The target is an acyltransferase from Prevotellaceae.

Target sequence: MNPILIIGDDCQFGAFTHITCSNKIVIKNHCLLGKWVTISDNNHGNTDLDSLLIHPIEREITSKGSITIEEDVWIGDKVTILSNVVIGKGTVIAANSVVTKSVPPYSVVAGNPAQIIKRRKK

Starting nanobody, numbered sequentially along the chain: DVQLVESGGGLVQPGGSLRLSCAYSGSISSIAYMDWYRQAPGKERELVAGIFVGRTVYADSTNYADSVKGRFTISRDSAKNTVYLQMNSLKPEDTAVYYCNAESQYDPSFPDYWGQGTQVTVSS

Modelled complex:
């Protein structure tokens, strides 16, 4: 793998936040990330029933896709962002959320899995 | 400009179901959300459900008012440029005129568009 990590201008990261990149992770300008945030574009692969017979460490590391965090995103403490996700500009991810799918711009999402709880009207 | 045509309203008994449709046409590439709103007599118009129809990476992201979660489902058929609101377990409180709305991709110069509305009445 040839990982690419790009972090834009004026981003702030809280303590114990970690990024595991095997594919591509882009964090654009003016993002604020809280403490204990996890951003990972990879894992130990498939969880289908036959894969349960394989020791986890022996499973191949895979990535379902890149992660892009657009401009002006606010990520609360203890958020997990999984692979193949685009977080749209101006979005807020509430603390303790797990983001498994892309989130449109100017949204507030919460929960595990994260769901839109409100959005900006123009 | 964008044209919206709602259909599927009517009279139904409590506990019943209806499916509303909203066909959209015209300059649709600028649309970010297709939403359903409702307005009961003497009340303000309220958002019922929305579905993202813009950039495909966000496609089919949905949101619902708390009062309809678990009972209503918004969906779309992109080949027909139509959004649907499946309304199950209907209550008298769901009685309202339901409006389809097309919201732009966060460009303040792009106006929102509204349909004419379709009446839904839930009564014995």
């Amino acid at each position: 793998m040839n990982p690419i990590l790009i972090i834009g201008d004026d981003c702030q990261f809280g303590a114990f936040t970690h990024i595991t990149c095997s594919n591509k992770i882009v964090i654009k300008n003016h993002c604020l990330l809280g403490k204990w945030v996890t951003i990972s574009d990879n894992n130990h692969g498939n969880t289908d029933l036959d894969s349960l017979l394989i020791h986890p460490i022996e499973r191949e590391i895979t990535s379902k896709g890149s992660i892009t965090i657009e401009e002006d995103v606010w990520i609360g403490d203890k958020v997990t962002i999984l692979s193949n996700v685009v977080i749209g500009k101006g979005t807020v991810i509430a603390a303790n959320s797990v983001v498994t799918k892309s989130v449109p711009p100017y949204s507030v999402v919460a929960g595990n899995p994260a769901q839109i709880i409100k959005r900006r009207k123009k | 400009d964008v044209q919206l045509v709602e259909s599927g309203g009517g009279l139904v008994q409590p506990g019943g179901s209806l499916r509303l449709s909203c066909a959209y046409s015209g300059s649709i590439s600028s649309i970010a959300y297709m939403d359903w709103y409702r307005q009961a007599p003497g009340k303000e118009r309220e958002l019922v459900a929305g579905i993202f129809v813009g950039r495909t990476v966000y496609a089919d992201s949905t949101n619902y008012a708390d009062s309809v979660k678990g009972r209503f489902t918004i969906s779309r058929d992109s080949a027909k440029n139509t959004v649907y609101l499946q309304m199950n377990s209907l209550k008298p409180e769901d009685t309202a005129v339901y409006y389809c709305n097309a919201e732009s991709q966060y460009d303040p110069s792009f106006p929102d568009y509204w349909g004419q509305g379709t009446q839904v009445t839930v009564s014995s």

All structures and binding effects described here are computed predictions, not measurements.

Does the D35S/F52L mutant outperform the starting nanobody? The binder's D35, in CDR1, forms salt bridges with target R119 and K121, while F52, in CDR2, rests on target P104.

Prediction: No, it underperforms. No reliable binding pose emerges. Serine lacks the charge to pair with the basic residues and leucine lacks a ring to lay against proline, so either substitution could be responsible.

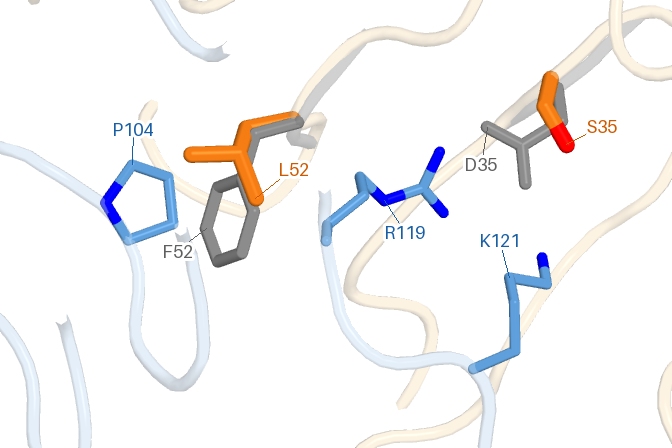
D35S and F52L overlaid on the earlier pose near target P104, R119 and K121, with old side chains gray, new ones orange and target residues blue. Each close-up shows one of several predicted models, with close polar atoms joined by dashes; the discussion ignores those that don't recur across predictions.

Does F52Y/V57A strengthen predicted binding? In CDR2, F52 touches target P104 and V57 touches target V86.

Prediction: No, modelled binding stays about the same, and the starting design is kept. Y52 still meets target P104, while A57 keeps the V86 contact and adds a backbone hydrogen bond to target S102. The substitutions may each be neutral, or they may cancel.

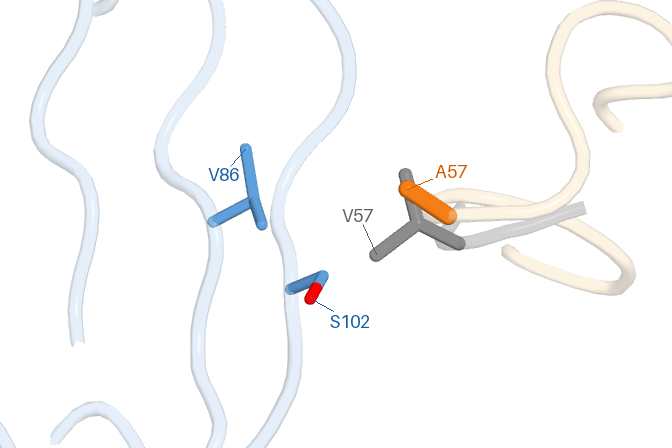
V57A beside target V86 and S102.

Is Y33D/V57M harmful or helpful to the complex? Y33, in CDR1, lies against target P104 and R119, and V57 against target V86.

Prediction: Harmful. The mutant cannot be placed on the target with confidence. Aspartate might seem a natural partner for arginine, but it probably sacrifices useful ring packing; the longer methionine may also contribute.

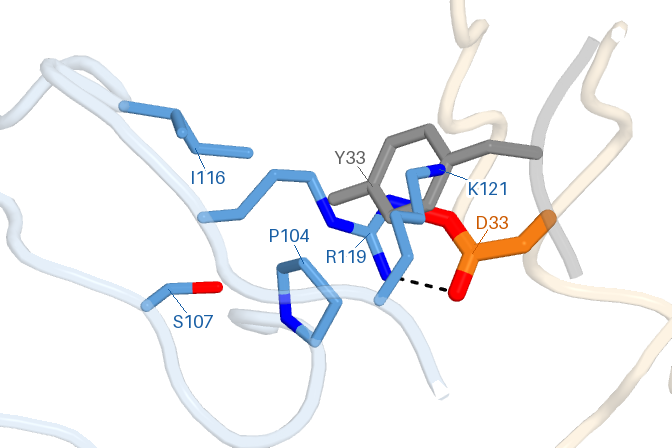
Y33D with target P104, I116, R119 and K121.

Claim: Y33W/V57I/E103I/S109G is predicted to bind better than the running best. Agree or disagree? Y33 and V57 touch target P104, R119 and V86 as before. In CDR3, E103 forms salt bridges with target R119 and K121, and S109 has no lasting contact.

Prediction: Disagree; it is expected to bind worse. Its pose is uncertain. Replacing a salt-bridging glutamate with branched, nonpolar isoleucine is a plausible cause, but the four effects cannot be separated.

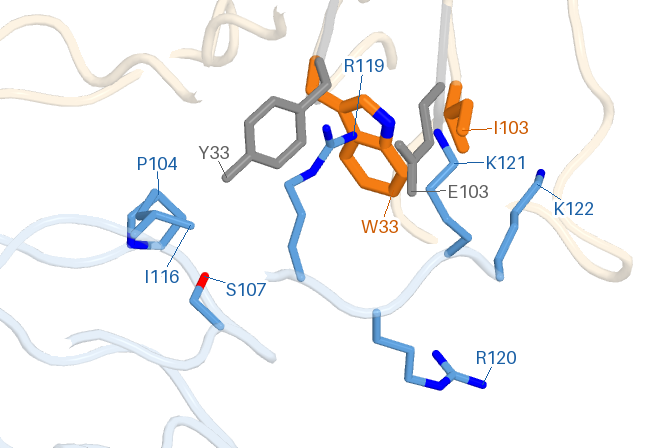
Y33W and E103I overlaid on the earlier pose near target P104, I116, R119 and K121.

Does F52Y alone outperform the running best? The binder's F52 ring sits on target P104.

Prediction: Yes, and it becomes the running best. Y52 touches the same proline, so the contacts do not explain the gain. Since F52Y/V57A is neutral, shortening V57 apparently offsets the benefit of tyrosine.

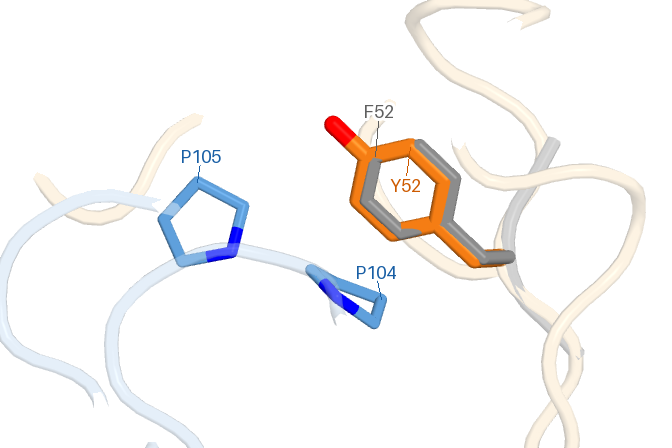
F52Y beside target P104 and P105.

Does Y33F/D35E/Y58R/S104N strengthen modelled binding? In the running best, Y33 leans on target R119 and D35 pairs with its charge. Y58, in CDR2, spans target V86, G88 and S102 through P105, while S104, in CDR3, grazes target K122.

Prediction: No, computed binding gets much weaker. No dependable pose remains. Flexible, charged arginine is probably a poor replacement for a ring covering a largely nonpolar patch, though the other substitutions may share the blame.

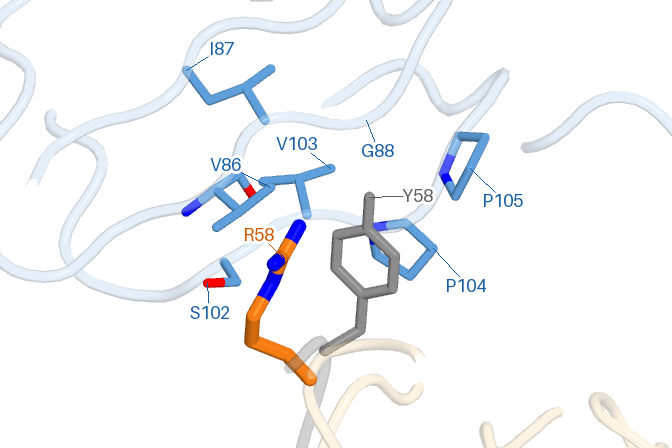
Y58R overlaid on the earlier pose near target V86, G88 and S102 through P105.

Is D35L/Y106F harmful or helpful? D35 forms a salt bridge with target R119. The binder's Y106, in CDR3, nestles against target P105 and Y106 and hydrogen-bonds to the P105 backbone.

Prediction: Very harmful. The model finds no convincing placement. Leucine cannot form a salt bridge and phenylalanine has no hydroxyl to donate a hydrogen bond, so either loss, or both, could explain the drop.

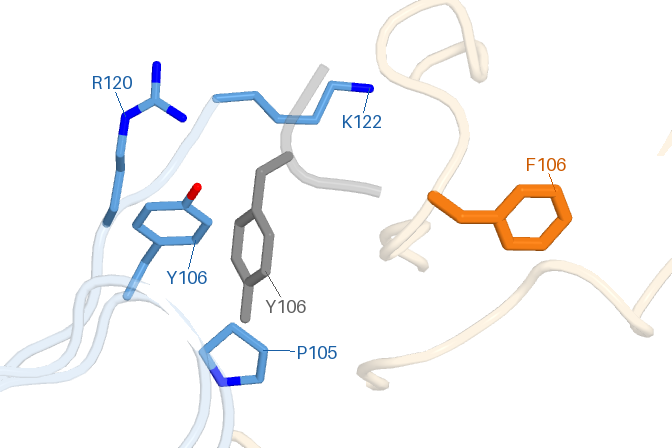
Binder Y106F overlaid on the earlier pose near target P105, Y106, R120 and K122.

Claim: D107T/D112G is expected to bind better than the running best. Agree or disagree? In CDR3, D107 only brushes target K122, whereas D112 presses against it and forms a salt bridge.

Prediction: Disagree; predicted binding is far worse. The pose is unresolved. Removing two negative charges likely reduces attraction to the target's basic C-terminal stretch, R119 through K122.

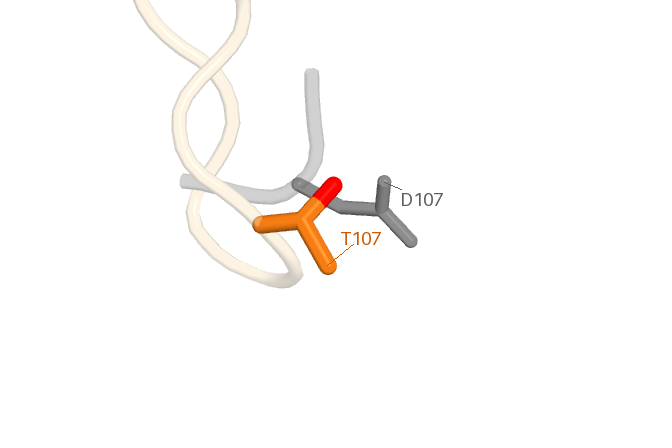
D107T, with no target residue close enough to be drawn.

Does Y106V/D112Y outperform the running best? Binder Y106 contacts target P105 and Y106, with a hydrogen bond to the P105 backbone, and D112 pairs with target K122.

Prediction: No, it underperforms. V106 keeps the packing but loses the hydrogen bond. Y112 touches target K122 and hydrogen-bonds to target R120, but the salt bridge is gone. The new bond seemingly fails to repay these losses.

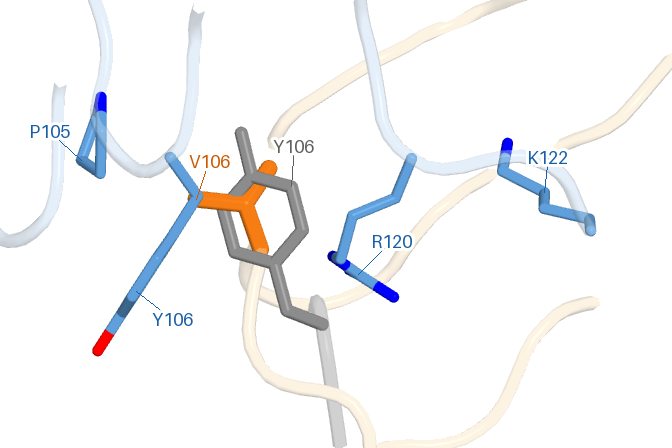
Binder Y106V with target P105, Y106, R120 and K122.

Does Y33L strengthen predicted binding? The binder's Y33 lies against target R119.

Prediction: No, binding is expected to be much weaker. This substitution alone leaves no trustworthy pose. Hydrophobicity is apparently not enough here, perhaps because a flat ring suits arginine's planar charged group better than leucine does.

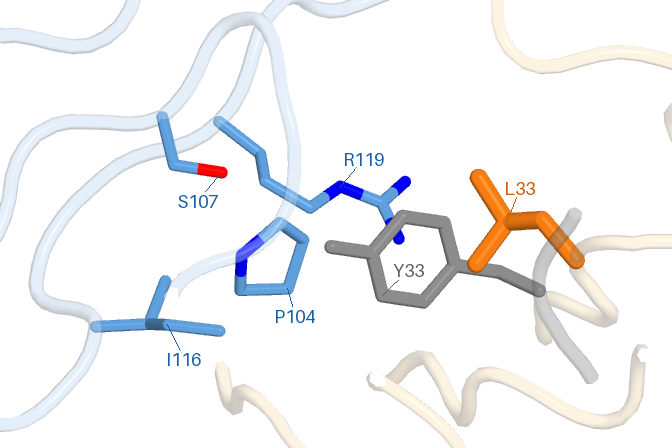
Y33L near target P104, I116 and R119.

Is Y33W/S104P harmful or helpful? Y33 contacts target R119, and the binder's S104 just reaches target K122.

Prediction: Helpful, and both substitutions join Y52 in the running best. W33 covers target P104, I116 and R119, while the new proline has no steady partner. Target K122 gains a salt bridge with binder D35, plus packing and a hydrogen bond with framework Y37, but loses its bond to the F110 backbone.

The larger ring may fill the site better, and proline may stiffen CDR3. Neither is tested alone, and the earlier mutant containing Y33W shows that tryptophan does not guarantee a gain.

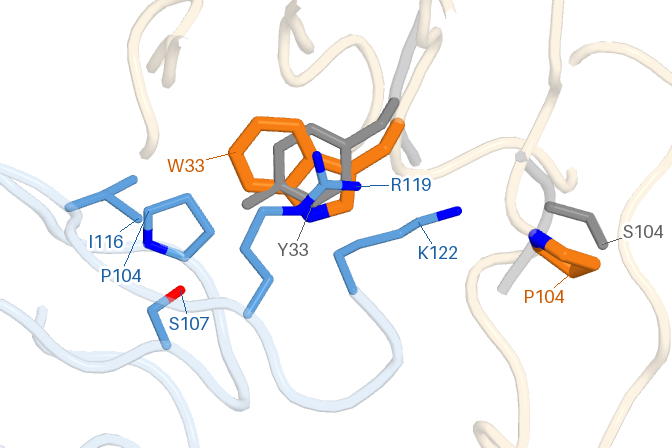
Binder Y33W and S104P with target P104, I116, R119 and K122.

Claim: A32L/E103M/Q105D/F110S is predicted to bind better than the running best. Agree or disagree? A32, in CDR1, and Q105, in CDR3, have no stable contacts. E103 now forms salt bridges with target R119 and K122 and touches target K121, to which the F110 backbone hydrogen-bonds.

Prediction: Agree; modelled binding improves, and all four are carried forward. M103 lies along target K121 and K122. That last lysine forms a salt bridge with D105 and backbone hydrogen bonds with D105 and S110, giving up its contacts with binder D35 and Y37. Binder Y106 regains its hydrogen bond to target P105, and L32 finds no steady partner.

Flexible methionine may suit the lysines' hydrocarbon stems while D105 supplies the lost charge, but no single substitution can be credited.

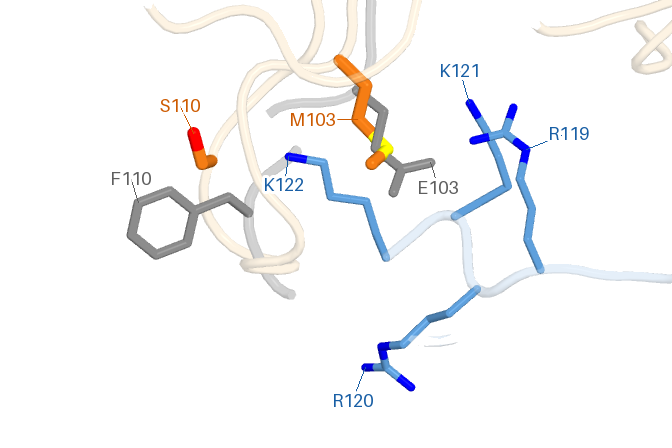
E103M and F110S beside target R119 through K122.

Does S110D outperform the running best? The binder's S110 hydrogen-bonds through its backbone to target K122.

Prediction: No, it is on par, so serine stays. D110 makes the same backbone bond and no salt bridge, which may be why the extra charge brings nothing.

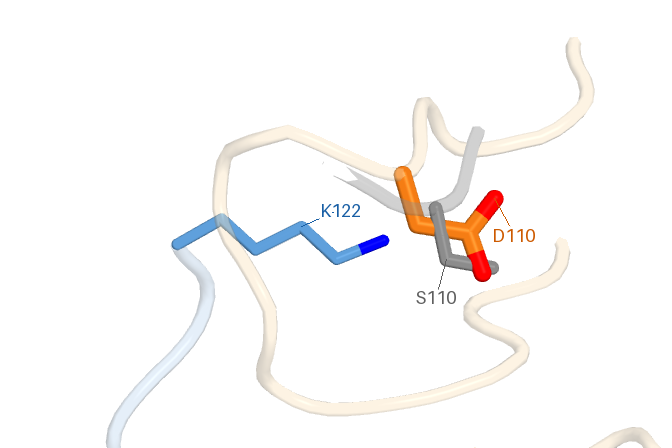
S110D beside target K122.

Does T56P/V57A/D105E/D107S strengthen modelled binding? In CDR2, T56 has no regular contact, while V57 touches target V86 and makes a backbone hydrogen bond to target S102. D105 holds target K122 by a salt bridge and a backbone bond, and D107 skims the same lysine.

Prediction: No, computed binding weakens. A57 keeps valine's contacts and P56 adds none, but Y58 loses touch with target S102. Binder E105 and S107 make backbone bonds to K122, without the salt bridge. Glutamate's extra length may misplace the charge, and the CDR2 substitutions may loosen packing.

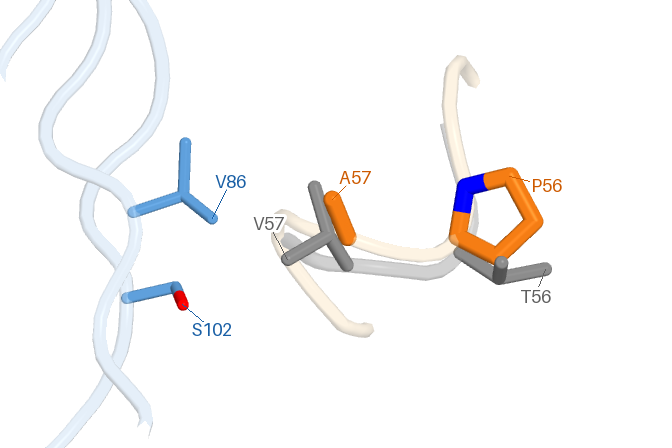
T56P and V57A near target V86 and S102.

Is M103W harmful or helpful? The binder's M103 rests against target K121 and K122.

Prediction: Harmful. W103 touches both lysines, and binder N101 gains a hydrogen bond to K121, but D105 loses its salt bridge and backbone bond to K122. The bulky ring probably disturbs that neighboring pairing.

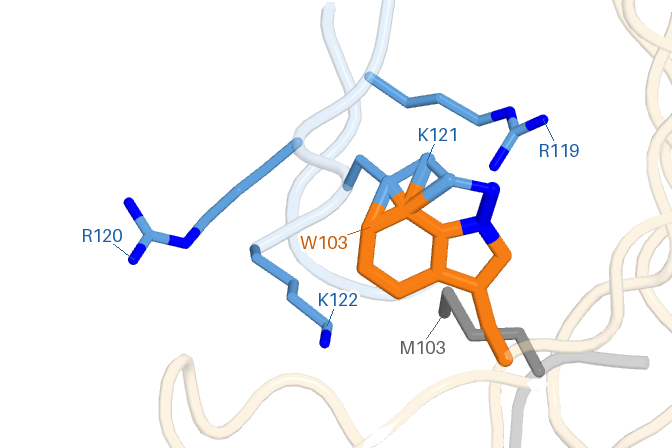
M103W beside target R119 through K122.

The best design overall carries A32L, Y33W, F52Y, E103M, S104P, Q105D and F110S. It has a confidently modelled interface and is predicted to bind far better than the start.

Final sequence: DVQLVESGGGLVQPGGSLRLSCAYSGSISSILWMDWYRQAPGKERELVAGIYVGRTVYADSTNYADSVKGRFTISRDSAKNTVYLQMNSLKPEDTAVYYCNAMPDYDPSSPDYWGQGTQVTVSS

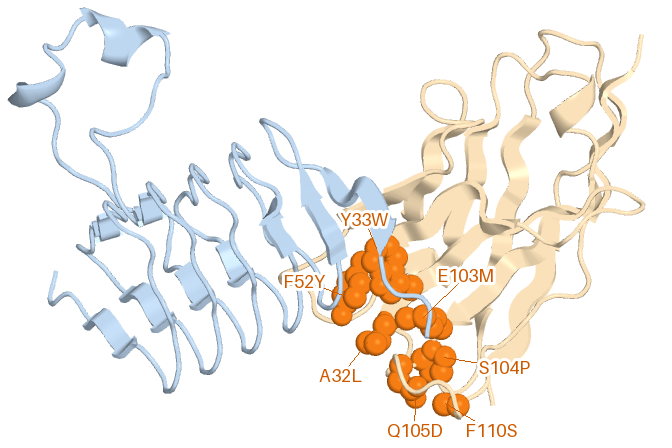
The final complex, with the target pale blue, the binder pale orange and side chains that differ from the start as orange spheres.

Against this target, the predictions favor aromatic binder residues around target P104 and P105: W33 reaching to target I116 and R119, tyrosine at 52, Y58 extending to target V86, and Y106 hydrogen-bonding to the target backbone. Valine appears preferable to alanine at 57, and framework Y37, S61 and N63 add supporting contacts.

For the target's basic tail, they favor aspartates at binder positions 35, 105 and 112, with flexible methionine at 103; position 110 acts through its backbone and accepts serine or aspartate. They disfavor losing the ring at 33 or placing tryptophan at 103. Less certainly, since the evidence comes from combined substitutions, they also disfavor replacing those aspartates, Y58 or the binder's Y106.